Interviewer: The target is a GyrI-like domain-containing protein from Bacillales, possibly just one domain of it, and the binder is a 64-residue minibinder.

Target sequence: MERLRRIEVRLEQIERKSDSLSHCEVVVKKVEPLMVATLKETTSRANIPGLFEIDEYLKWNGIPLPVPHIVMWHGCPECESSIDLEIACPIPRKLQDTARFRTMELPELTVAAVTHISRPDMDTPVSIDLGSWIEENGYQISPEMPSREIYLSPQEGNKLWYVTESQMPILRAGFMQ

Starting binder: MKSKKERVVEQVVGKYSSLSEEEIERIAREIYYQLRFRGVFPPQGTQEEEIEYIKRLIREVLSR

What does the site look like?

Designer: The target offers a helix carrying Ile128 and Glu135, strands bearing Trp73, Glu149 and Met168, and loops around Pro77 and Pro143. The binder meets it mainly through helix 2 and the following loop. Every structure and binding effect here is computed, not measured.

Interviewer: What happens to the binder with V40I, F41L, Q44K and Q47F?

Designer: That variant ranks far lower, with no reliable placement. In the parent sequence, Val40 and Gln44 touch target Pro77, Phe41 lies against His74 and the Pro143 loop, and Gln47 hydrogen-bonds to Glu135. Losing the ring or that bond could be responsible.

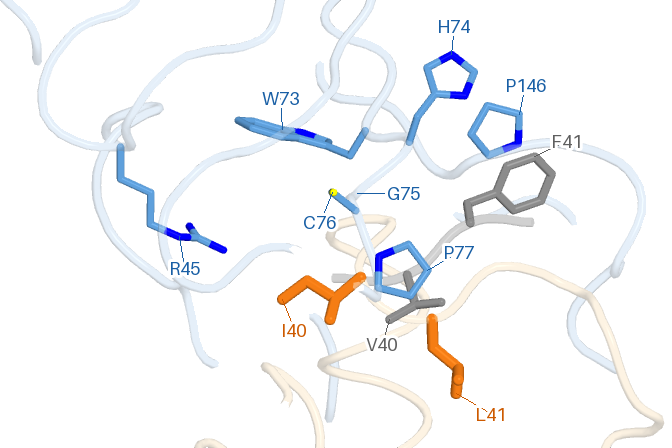
F41L and V40I overlaid on the earlier pose near target His74 and Pro77, with old side chains gray, new ones orange and target residues blue. Throughout, dashed lines are the polar contacts of just the one model drawn; the discussion ignores those that don't recur across predictions.

Interviewer: And S3K, R36M, R38W and Q47R?

Designer: They are predicted to improve binding. The pose shifts, and Lys3 and Arg47 form salt bridges with target Glu78 and Glu135. Met36 stays against target Ile141 but loses a hydrogen bond. Trp38 gives up arginine's bridge to target Glu149, escapes likely repulsion from target Arg45, packs against Trp73, Ile83 and Asp123, and bonds backbone to backbone with Gly75. The credit can't be divided, and all four enter the parent sequence.

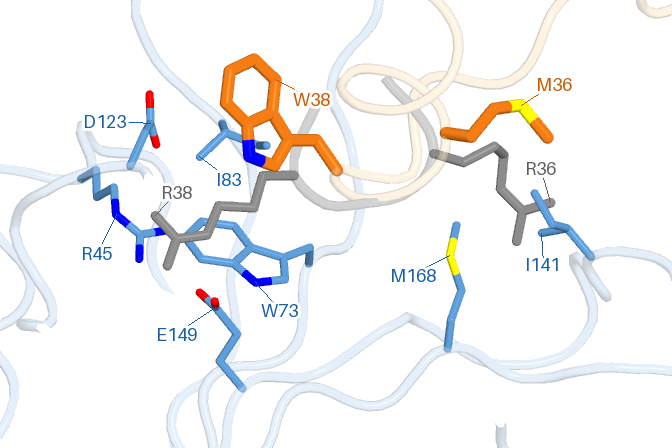
R38W and R36M with target Trp73, Ile83 and Ile141.

Interviewer: What about K3R with F37Q?

Designer: A large predicted loss, leaving no trustworthy pose. Arginine keeps the charge at position 3, so suspicion falls on removing the Phe37 ring, which sits among target Trp73, Ser127, Glu149 and Met168.

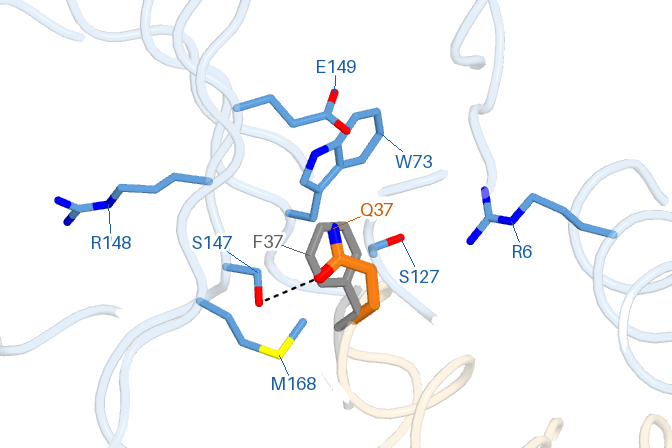
F37Q with target Trp73, Glu149 and Met168.

Interviewer: K4E and R47K?

Designer: The pair scores below the parent sequence. Lys4 hydrogen-bonds to the target backbone at Pro77, Cys79, Glu80 and Ser82, whereas Glu4 only grazes that loop, perhaps repelled by its acidic residues. Lys47 keeps the bridge to target Glu135 but packs less.

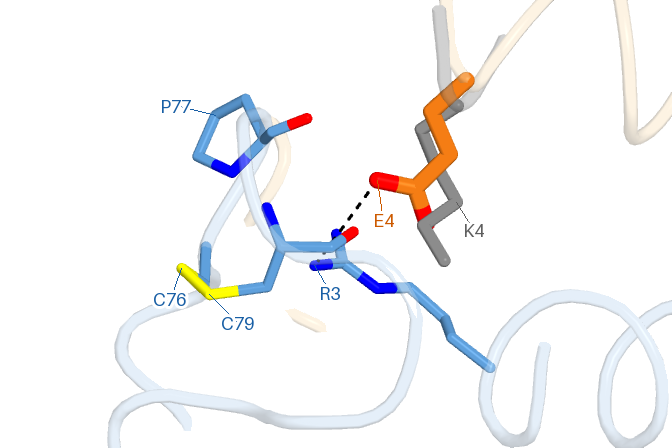
K4E near target Pro77 and Cys79, with the old binder overlaid on the new pose.

Interviewer: How do K4I, Q34M, F41N and R47K fare?

Designer: They are predicted to bind much worse, and the placement becomes uncertain. Ile4 has no side-chain donor for the target's loop, and Asn41 has no ring to lay on target Pro143. Either may matter.

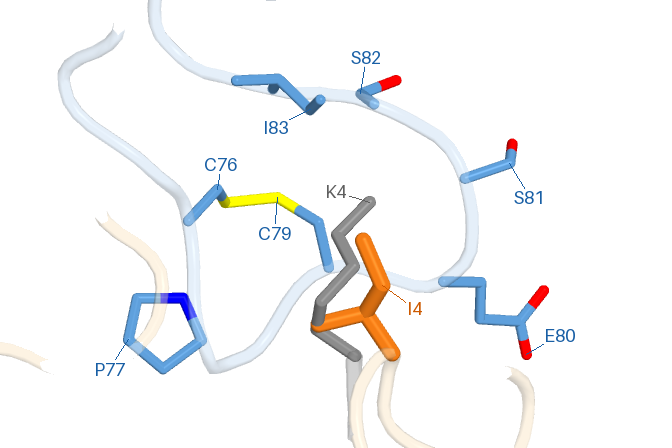
K4I with target Pro77, Cys79, Glu80 and Ser82.

Interviewer: Take Y32L, Y33W, Q34F and F41L.

Designer: These rank far lower, without a dependable pose. Binder Tyr33 lies across target Ile128, Gly131 and Ser132 and hydrogen-bonds to Glu135. Tryptophan, with a bulkier Phe34 beside it, may not fit that close against the helix.

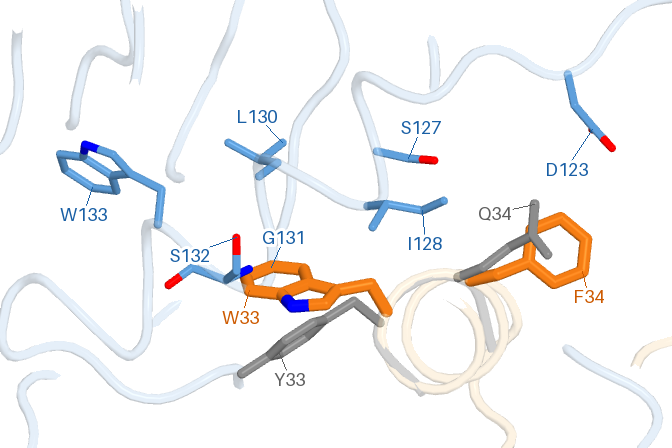
Y33W and Q34F overlaid on the earlier pose near target Ile128 and Gly131.

Interviewer: What do K2H and F41Y do?

Designer: They bring a predicted gain and join the parent sequence. Tyr41 rests on target Pro143 as phenylalanine does, while His2 loses the packing on target Glu80. Binder Lys3 trades its salt bridge for a backbone bond to target Pro77, and binder Gln34 and Phe37 gain hydrogen bonds to target Ser127 and Ser147. The benefit may be indirect, since the substituted residues' own contacts don't explain it.

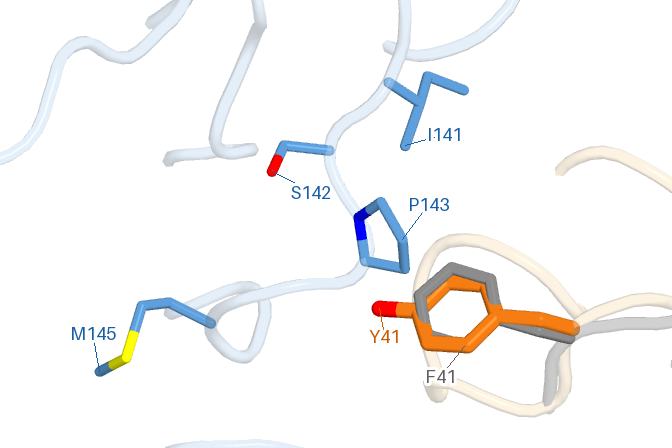
F41Y with target Pro143 and Met145.

Interviewer: Q34Y with F37T?

Designer: The variant scores far below its parent, with no credible pose. Threonine probably leaves much of Phe37's space empty, and tyrosine may not reproduce Gln34's bond to target Ser127.

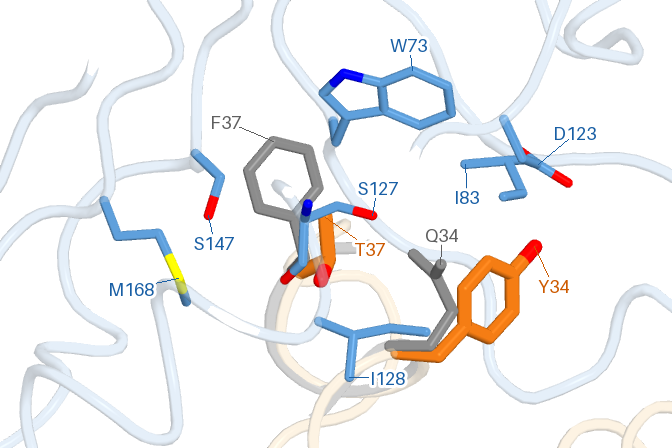
F37T and Q34Y overlaid on the earlier pose near target Trp73, Ser127 and Met168.

Interviewer: And K3L, K4Y, Y33F and G39N?

Designer: They are predicted to impair binding severely, and no clear arrangement emerges. Two positive charges vanish beside the target's acidic loop, Phe33 lacks the hydroxyl for target Glu135, and Asn39 adds bulk near target His74. No single cause stands out.

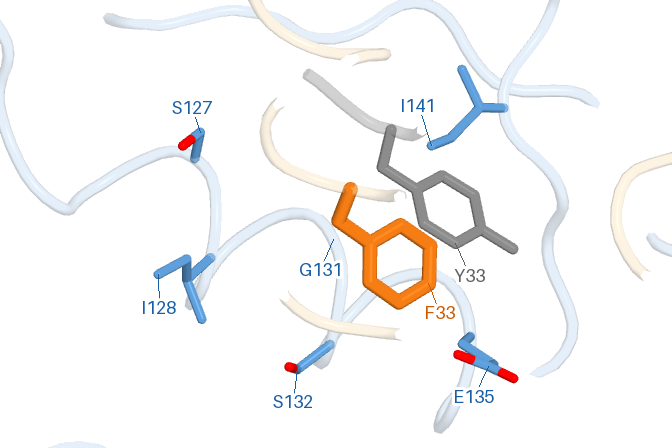
Y33F with target Ile128, Gly131 and Glu135.

Interviewer: How about K4R, R7L, E30D and R47N?

Designer: A large predicted loss, with the binder's position unresolved. Arg7 and Arg47 form salt bridges with target Glu80 and Glu135, which neutral replacements cannot do. The shorter Asp30 may also fall short of target Ile128.

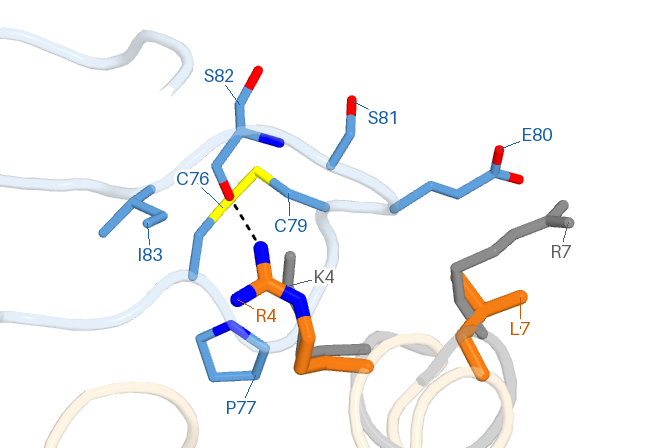
K4R and R7L with target Cys79, Glu80 and Ser82.

Interviewer: K3P, Y32F, F37W and V40T?

Designer: Together they rank much lower and yield no reliable pose. Proline removes Lys3's charge and backbone NH beside target Pro77 and Glu78. Trp37 remains aromatic but could be too large for the space by target Met168.

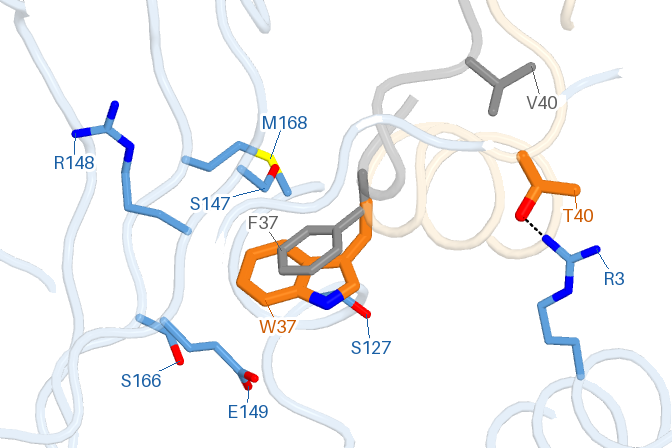
F37W and V40T with target Ser147, Glu149 and Met168.

Interviewer: What comes of K3E, Y33F, M36W and F37L?

Designer: The variant is predicted to bind far worse, with no convincing placement. Glu3 would face target Glu78 and Glu80, like charge against like. Helix 2 also loses a hydroxyl and the Phe37 ring while gaining bulk beside target Ile141.

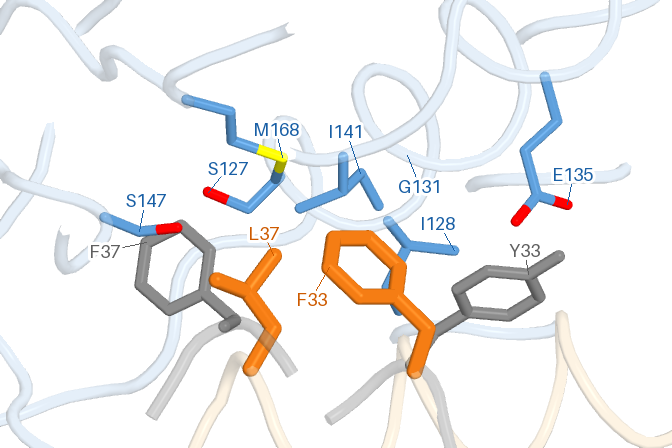
Y33F and F37L with target Glu135, Ser147 and Met168.

Interviewer: K4R with G39S?

Designer: They score far below the parent sequence, and the pose is in doubt. Arginine may not match Lys4's bonding geometry. Binder Gly39 only brushes target Trp73 to Gly75, but may allow a turn that other residues strain.

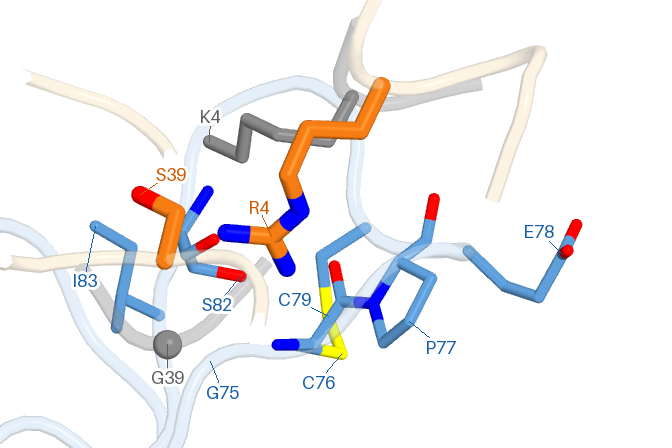
K4R and G39S overlaid on the earlier pose near target Gly75, Pro77 and Cys79.

Interviewer: And K4Y with Y41L?

Designer: That is another large predicted loss, lacking a dependable pose. It removes both the lysine that grips the target's Pro77 loop and the ring on target Pro143, and either could account for it.

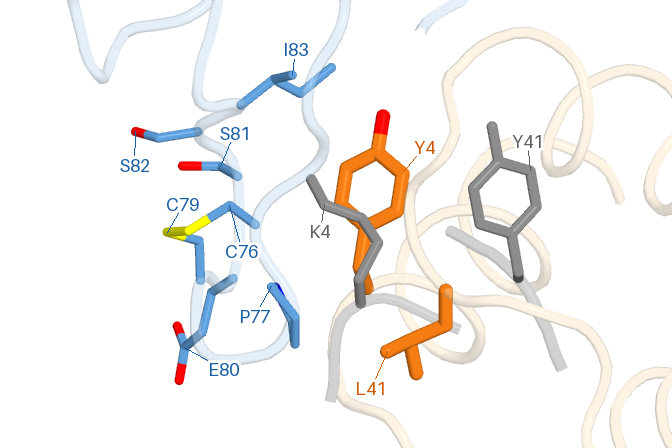
K4Y and Y41L with target Pro77, Cys79 and Glu80.

Interviewer: What about R7Q and G39K?

Designer: They rank far lower, with no settled placement. Gln7 cannot keep the salt bridge to target Glu80, and Lys39 may crowd target His74 or distort the binder's turn.

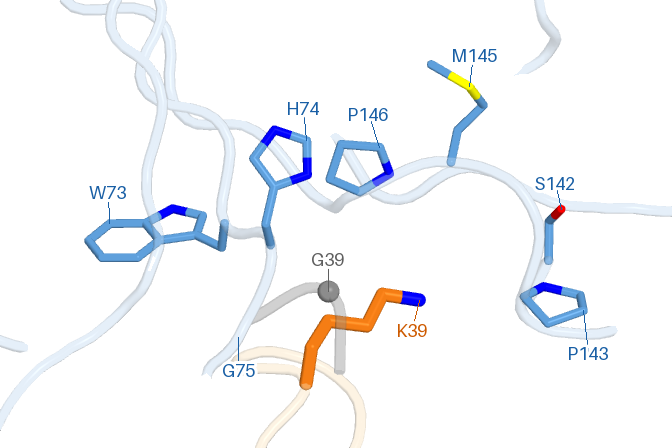
G39K with target Trp73, His74 and Gly75.

Interviewer: How do F37Y and Y41F compare?

Designer: They score above the parent sequence and are carried forward. Tyr37 keeps the ring's packing, also reaches target Val126, and hydrogen-bonds to target Glu149 and Ser166. A hydroxyl plausibly suits this partly polar pocket, though the two substitutions aren't separated. Phe41 stays on target Pro143, now joined by binder Met36, while binder Gln34 loses its hydrogen bond.

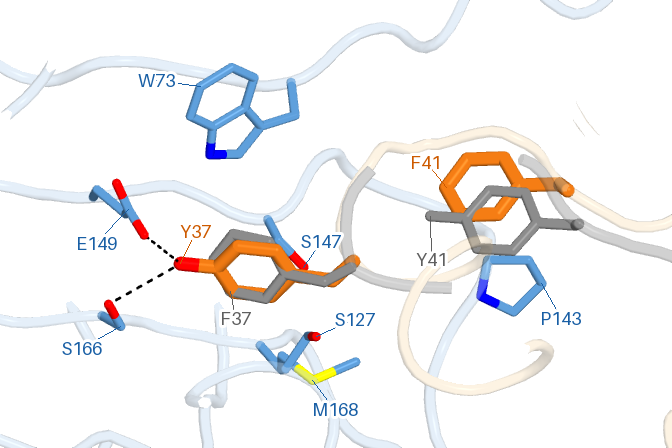
F37Y and Y41F with target Glu149, Ser166 and Pro143.

Interviewer: E30K, Y32N, Y33Q and R47Y?

Designer: They are predicted to impair binding heavily, leaving no trustworthy pose. Both Tyr33 and Arg47, the binder's partners for target Glu135, are replaced, and glutamine probably covers the target helix poorly.

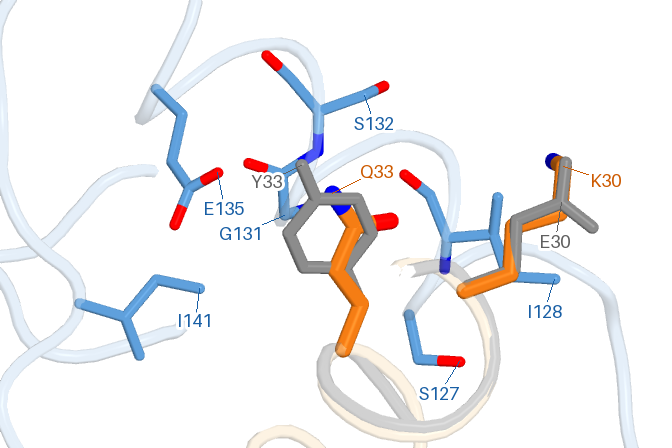
Y33Q and E30K overlaid on the earlier pose near target Ile128 and Glu135.

Interviewer: And K3S, Q34I, Y37F and R47Q?

Designer: The variant ranks far lower. Its pose shifts, Ser3 makes no lasting contact, and Lys4 loses its backbone bonds to target Pro77 and Cys79. Phe37 lacks tyrosine's hydrogen bonds, and Gln47 holds target Glu135 by a hydrogen bond instead of a salt bridge. Ile34 adds packing on target Ile7 and Leu11, apparently too little to compensate.

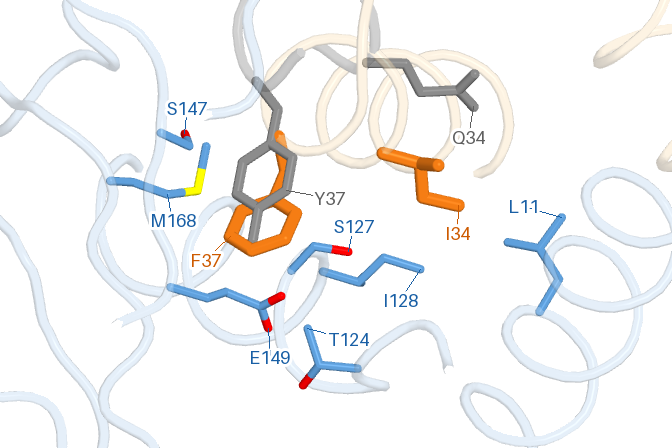
Y37F and Q34I with target Leu11, Ile128 and Glu149.

Interviewer: Which design comes out best overall?

Designer: The one carrying K2H, S3K, R36M, F37Y, R38W and Q47R. It ranks far higher than the start, with a confidently predicted interface.

Final binder: MHKKKERVVEQVVGKYSSLSEEEIERIAREIYYQLMYWGVFPPQGTREEEIEYIKRLIREVLSR

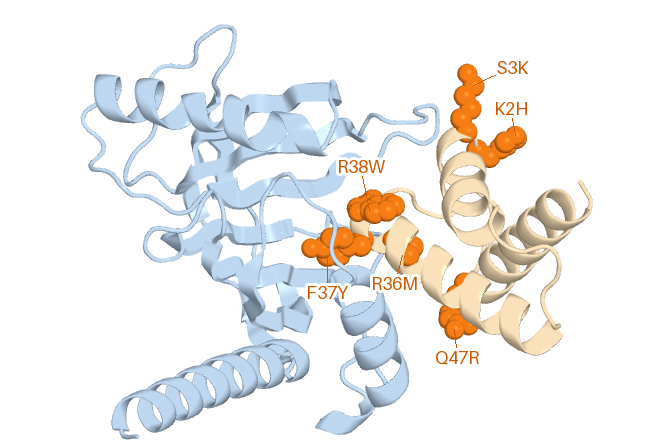
The final complex, with the target pale blue, the binder pale orange and side chains that differ from the start as orange spheres.

Interviewer: So what does this target want from a binder?

Designer: The predictions favor an aromatic core with positive charges at its edges. That means Tyr33 across the target's Ile128 helix, Tyr37 bonding to target Glu149 and Ser166, Trp38 against target Ile83, and Met36 plus phenylalanine or tyrosine at 41 on target Pro143. Lys3 and Lys4 suit the target's acidic Pro77 loop, and Arg47 pairs with target Glu135.

They disfavor acidic residues at binder positions 3 and 4, losing the rings at 33, 37 or 41, tryptophan at 33 or 37, and replacing Arg7 or Gly39. Because substitutions always come in groups, each preference remains an inference.